Designing a minibinder for an XdhC-CoxI domain-containing protein

A lone tyrosine is the only aromatic residue in this binding site on an XdhC-CoxI domain-containing protein from Pseudomonadota. It sits on a helical stretch of the target, and neighbouring strands and loops complete the surface offered to a 90-residue minibinder.

The target sequence is: MSKKEDNNILYKAKEIIQNGSTVALATVISTWGSSPRPVGSVMLIEQNGKFYGSVSGGCIEAEVIESALKTIEDKKIRKLDFGVSNDKAWEVGLACGGKISVLIENLE

The starting binder is: DKYSKKELELVYEALEIFANEYERNYDKIKDPKKYLIMVYRITVGGKAKLLDILIDVLDDLDDAKGPEDVLRIVRKHMRKVEKLIEKNNQ

Backbone model:
């Protein structure tokens, strides 16, 4: 059971904001087929690019970080959809061509 | 007053959606904490102060002993939010 991992990531978000820093929260909101991480998996991204947690076990984290930094700048919510083609899935290392949607929002 | 009425209504809605979905589908929802995180983030959005309520629920869920306990805990928190909404009506 992942009791402390999820809670610790959210506590970390509060700590970062209380210290006056900016952070985005990425959340897996849907999956189709095989996905490395289940819905509800979270990832925090700080303005300097430091991150905590994972949404895909390494498959799409770089793209999530890039979008999260944009979201920190402009406060726009973003939804990323991955795995819509077999070539894209293999290129980013998705295990079986599954699909994943990630919601990215600034925490304020 | 830490939270607005509108914010608390969204929190209540998120918890209600989770409770209804979990009651119907608990055999299919293997990780109720992660499922609640997903519902909450979709419904409530990105205000950090509202993470406090989510974290309180998640902490209580760490002690849950089955589906009935999960529902009891979430519904307890729904009642807490409802009382805060009632105080904001004054």

All structures and outcomes here are computed predictions about the interface, with nothing measured.

The binder's second helix reaches target Asp6, the loop around Pro38, and the strands bearing Leu25, Ile29 and Glu105. Its third helix lies along target Asn7, Leu10, Tyr11 and Lys14. Each round makes one mutation in the incumbent, the best binder so far.

If we mutate Lys34 to Gln in the second helix, does predicted binding go down? Prediction: yes, it drops. Lysine forms a salt bridge with target Asp6 and rests against Pro38 and Gly40, although it is near the similarly charged Arg37. Glutamine offers only a hydrogen bond to Asp6, and binder Lys33 loses its hydrogen bonds to the target. These losses probably contribute, and Lys34 stays.

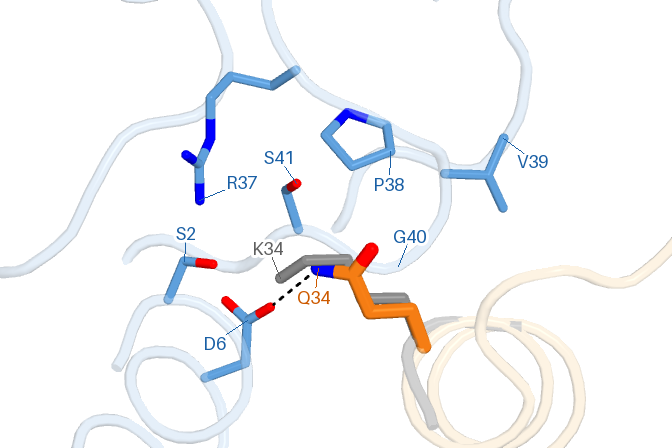
Lys34 to Gln is shown with the old side chain gray, the new one orange, and target residues, including Asp6, Pro38 and Gly40, blue. Each close-up shows one of several predicted models, with close polar atoms joined by dashes; the description keeps to bonds found in a majority of the models.

Does the Lys34 to Tyr variant outperform the incumbent in modelled binding? Prediction: no, it underperforms. A neutral ring cannot reproduce lysine's salt bridge with target Asp6, but the tyrosine cannot be placed reliably, so its own contacts are unknown.

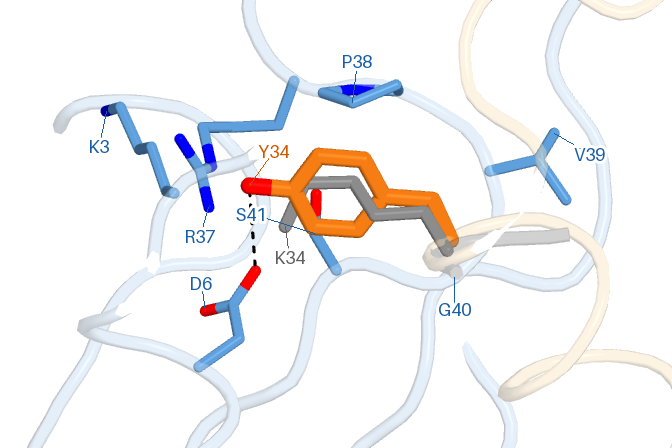
Lys34 to Tyr is shown with target Asp6, Arg37 and Pro38.

Is Arg41 to Gln, also in the second helix, predicted to bind better, worse or the same? Prediction: better. Arginine lies against target Leu25 and forms a salt bridge with Glu105. Glutamine keeps the Leu25 contact, adds Thr27 and hydrogen bonds to Glu105. A smaller, neutral side chain may suit these strands better, and Gln41 is carried forward.

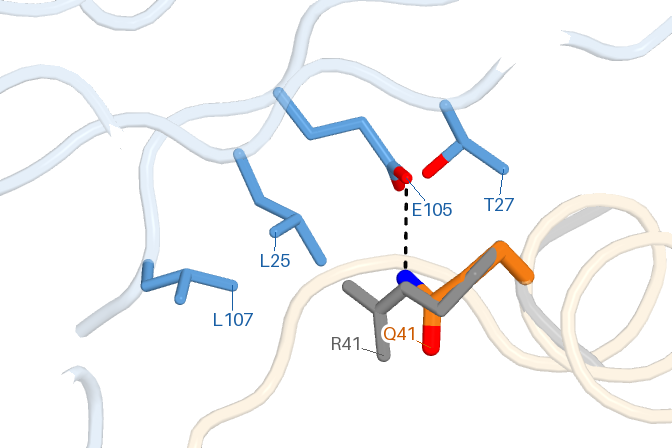
Arg41 to Gln appears beside target Leu25, Thr27 and Glu105.

If we change Lys34 to Leu, does computed binding fall? Prediction: yes, it falls. Leucine still sits against target Asp6, Pro38 and Gly40, but the salt bridge is gone, as is binder Asp62's hydrogen bond to target Asn7. Covering this patch with a hydrophobic side chain is apparently not enough.

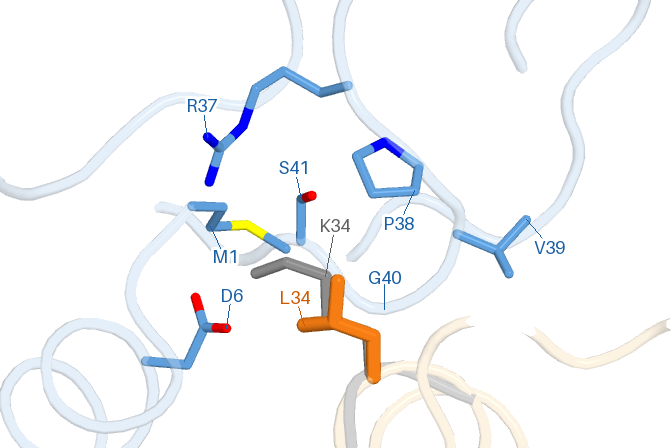
Lys34 to Leu is drawn with target Asp6, Pro38 and Gly40.

Is Asp31 to His, in the loop before the second helix, expected to outperform the incumbent? Prediction: yes, it outperforms. In the incumbent, aspartate touches and hydrogen bonds to target Ser2. Histidine leans on target Pro38 instead. Flat rings often sit well against proline, which may explain the gain. His31 joins Gln41 in the incumbent.

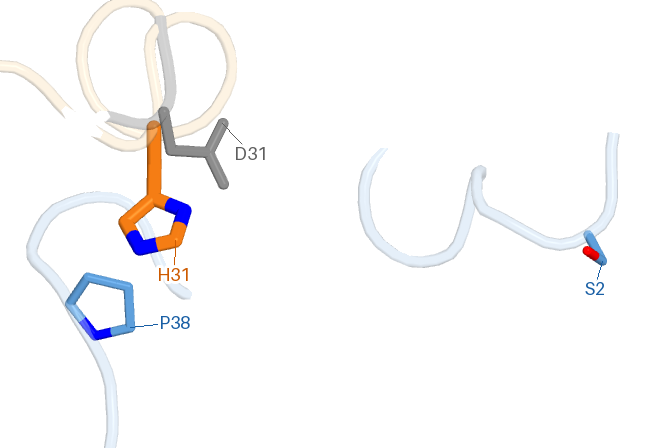
Asp31 to His is shown with target Ser2 and Pro38.

Does Gln41 to Met leave modelled binding better, worse or the same? Prediction: better. Methionine keeps the contact with target Leu25 and lies against Glu105, where glutamine makes a hydrogen bond. The backbone of binder Gly46 also loses its hydrogen bond to Glu105. A flexible, nonpolar chain beside the leucine seems to outweigh these losses, and the incumbent now carries His31 and Met41.

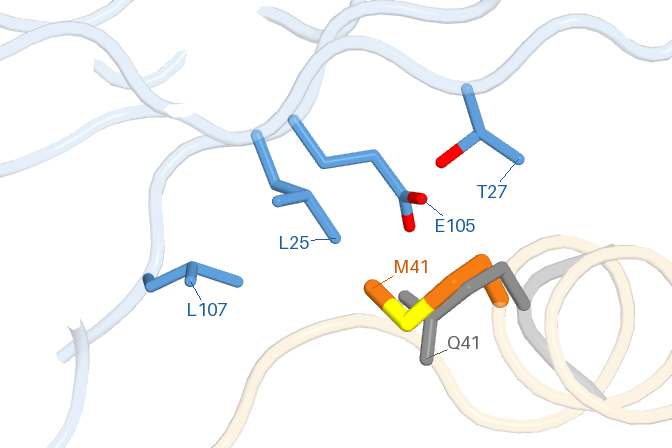
Gln41 to Met appears with target Leu25, Thr27 and Glu105.

If we introduce Lys34 to Arg, does predicted binding weaken? Prediction: yes, it weakens. Arginine retains the salt bridge to target Asp6, the contacts with Pro38 and Gly40, and the closeness to Arg37. The contacts do not explain the drop, but positive charge alone is evidently insufficient.

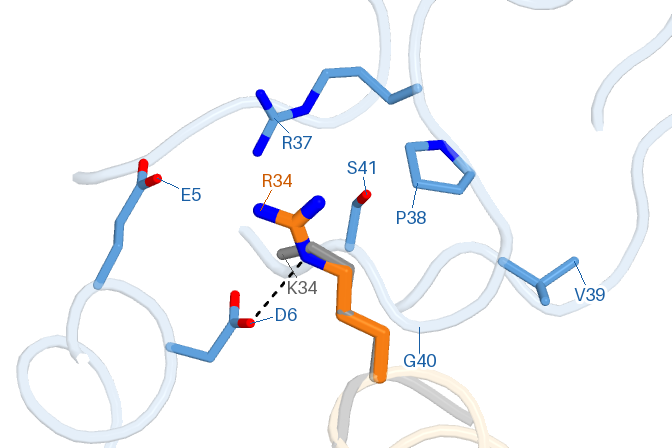
Lys34 to Arg is drawn beside target Asp6, Arg37 and Pro38.

Does Ile42 to Val, in the second helix, beat the incumbent in computed binding? Prediction: no, they perform about alike. Isoleucine rests on target Ile29, while valine, one carbon smaller, only grazes Ile29 and Leu103. The looser fit appears tolerable, but with no clear gain, Ile42 stays.

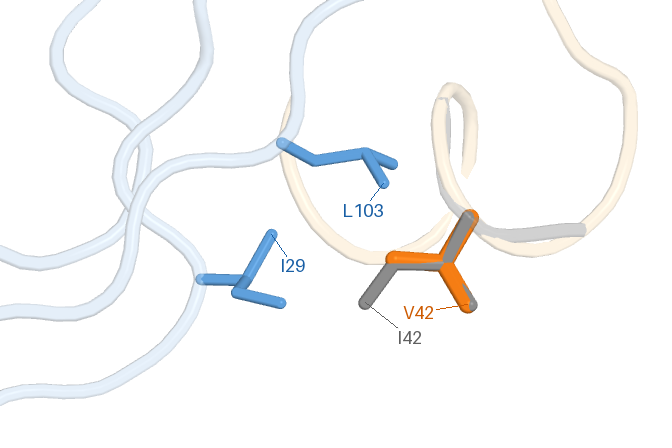
Ile42 to Val is shown with target Ile29 and Leu103.

Is Leu54 to Tyr, in the third helix, better, worse or the same for predicted binding? Prediction: worse. Both side chains meet target Leu10, so the contacts give no clear reason. The larger ring and its polar hydroxyl may fit this hydrophobic spot less comfortably.

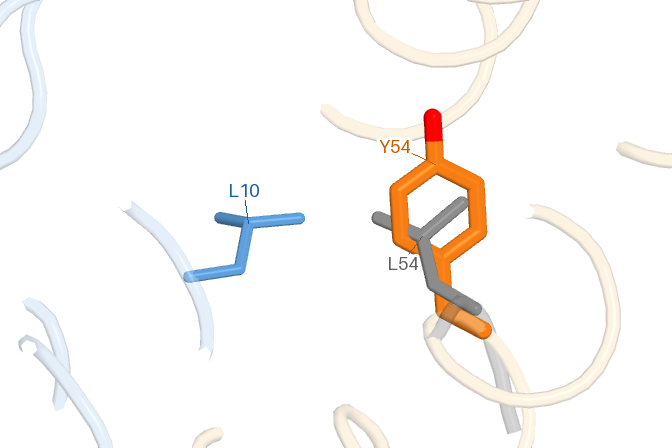
Leu54 to Tyr appears beside target Leu10.

If we mutate Leu51 to Val in the same helix, does modelled binding go down? Prediction: yes, it drops sharply. Leucine only brushes target Leu107, whereas valine settles against Leu10, which hardly explains so large a loss. Valine branches close to the backbone and favors helices less, so the cost may lie within the binder itself.

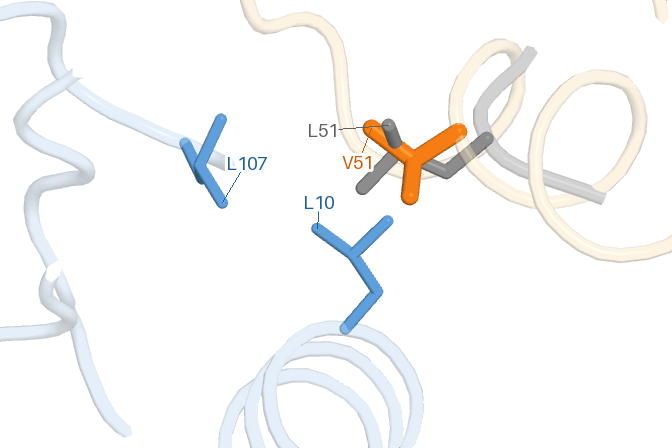
Leu51 to Val is drawn with target Leu10 and Leu107.

Is Asp62 to Gln, farther along the third helix, expected to outperform the incumbent? Prediction: no, it underperforms. Aspartate hydrogen bonds to target Asn7, while glutamine lies against Lys4 instead. Binder Lys33 also loses its bond to Asn7. Binder Leu51 and Leu58 gain contacts with target Lys14 and Asn7 respectively, but these seem a poor exchange for the hydrogen bonds.

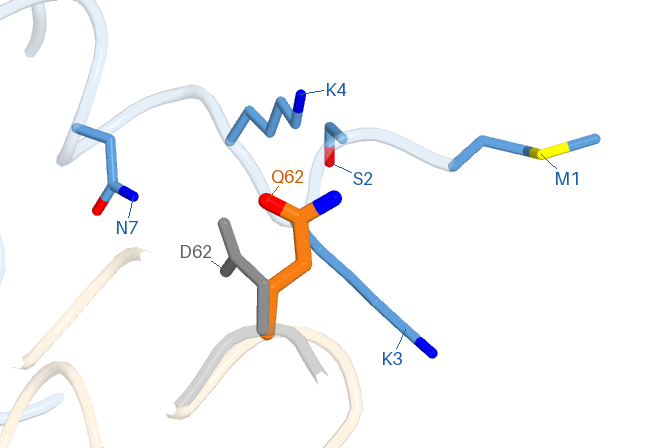
Asp62 to Gln is shown with target Lys4 and Asn7.

Is Lys47 to Arg, in the loop between the second and third helices, predicted to bind better, worse or the same? Prediction: about the same. Either positive side chain makes only glancing contact with target Glu108, so there is probably little to gain or lose. The incumbent keeps Lys47.

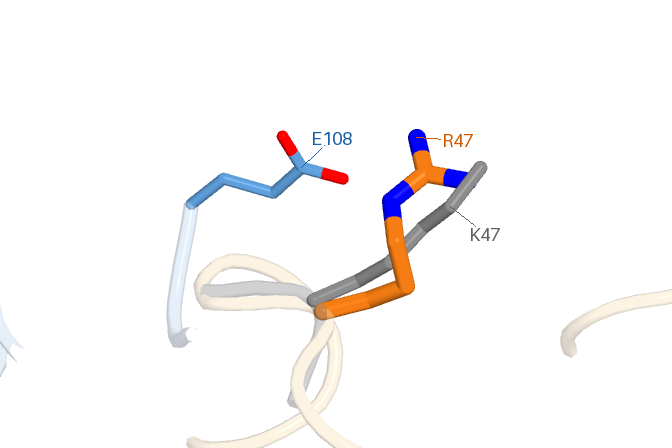
Lys47 to Arg appears beside target Glu108.

If we change neighbouring Gly46 to Tyr, does computed binding fall? Prediction: yes, it falls steeply. The backbone hydrogen bond with target Glu108 survives, and tyrosine adds contact with that residue, while binder Met41 and Leu51 also gain contacts. None of this accounts for the loss. Glycine allows backbone angles that strain other residues, and this loop may need them.

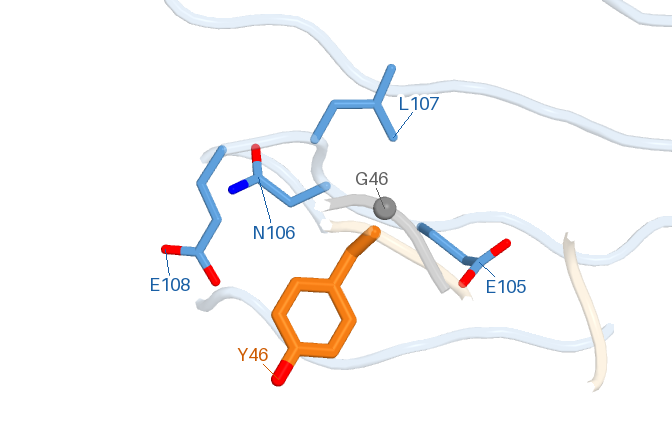
Gly46 to Tyr is drawn with target Glu105, Leu107 and Glu108.

Does Lys34 to Glu outperform the incumbent in modelled binding? Prediction: no, it underperforms. Glutamate still touches target Asp6 and Gly40, but loses Pro38 and puts a negative charge beside Asp6 in place of the salt bridge. Repulsion plausibly contributes, although the drop with arginine suggests that lysine's shape matters too.

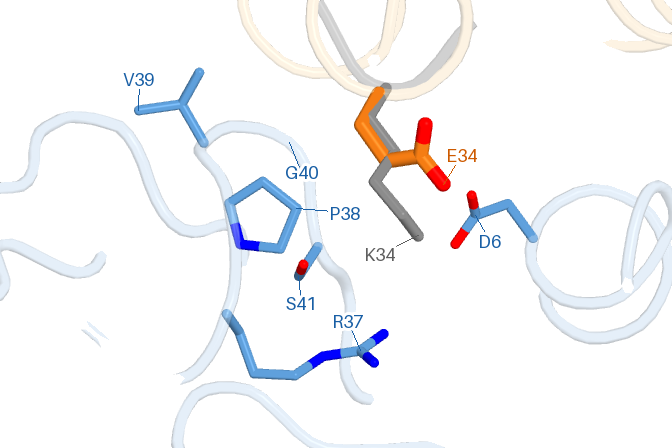
Lys34 to Glu is shown with target Asp6, Pro38 and Gly40.

Does Asp59 to Gly, in the third helix, make predicted binding better, worse or the same? Prediction: much worse. Aspartate hydrogen bonds to target Asn7 and Tyr11, whereas glycine scarcely reaches Asn7. Binder Lys33 and Asp62 lose their bonds to Asn7 as well. Asp59 appears to support this whole polar network, and glycine may also loosen the helix.

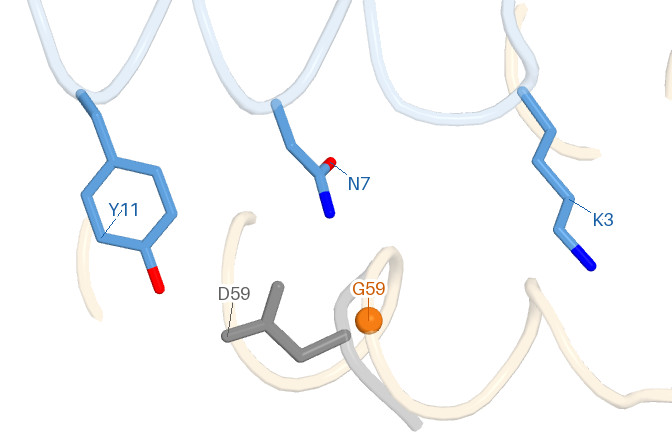
Asp59 to Gly appears with target Asn7 and Tyr11.

If we introduce Met41 to Lys, does modelled binding go down? Prediction: yes, by a large margin. Lysine keeps the contact with target Leu25 and forms a salt bridge with Glu105. The backbone of binder Gly46 regains its hydrogen bond to target Glu105 but loses the one to Glu108. As with arginine, the salt bridge may not repay the cost of drawing a charge partly out of water. Met41 stays.

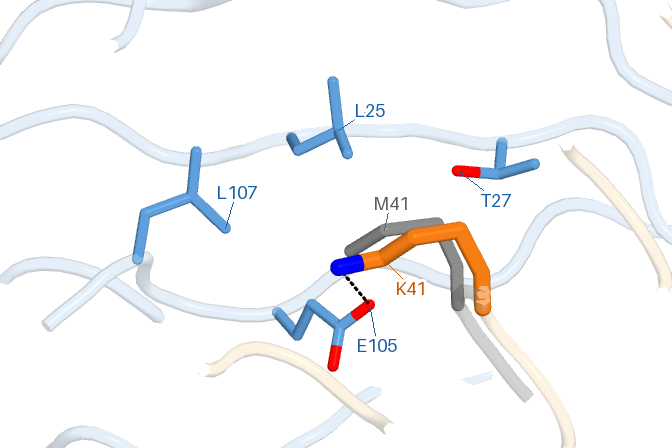
Met41 to Lys is drawn beside target Leu25 and Glu105.

The best design overall carries Asp31 to His and Arg41 to Met, the latter reached by way of glutamine. It is predicted to bind far better than the starting design, and its interface is modelled with confidence.

Its sequence is: DKYSKKELELVYEALEIFANEYERNYDKIKHPKKYLIMVYMITVGGKAKLLDILIDVLDDLDDAKGPEDVLRIVRKHMRKVEKLIEKNNQ

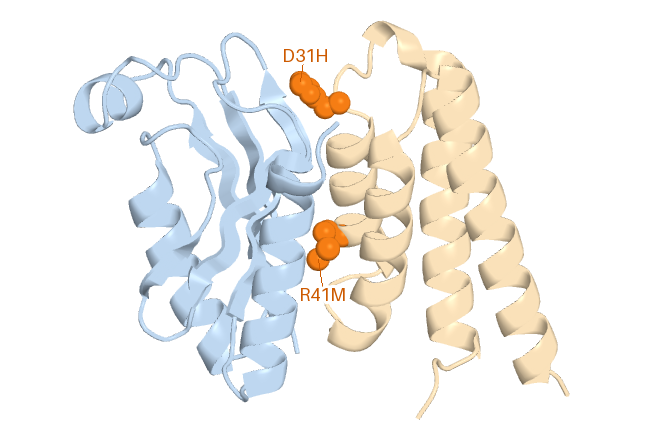
The final complex shows the target in pale blue and the binder in pale orange, with the changed side chains, His31 and Met41, as orange spheres.

For this target, the predictions favor an uncharged side chain at binder position 41, against target Leu25 and Glu105, with methionine the best of those tried. They favor histidine at position 31, beside target Pro38, and specifically lysine at position 34, paired with target Asp6. Binder Asp59 and Asp62 are preferred where they hydrogen bond to target Asn7, with Asp59 also reaching Tyr11.

The modelled interface further rests on hydrophobic side chains: binder Leu54 and Ile55 on target Leu10, and binder Met38 and Ile42 on target Ile29. Binder Asp52 pairs with target Lys14, and the backbones of binder Gly46 and Ala48 hold target Glu108. Among these, positions 38, 48, 52 and 55 remain untested. Valine at 42 and arginine at 47 are tolerated without clear benefit.

The predictions argue against tyrosine at binder position 54, glutamine at 62 and every tested replacement of Lys34. They argue most strongly against lysine at 41, tyrosine in place of the loop's Gly46, valine in place of Leu51, and removing the side chain of Asp59.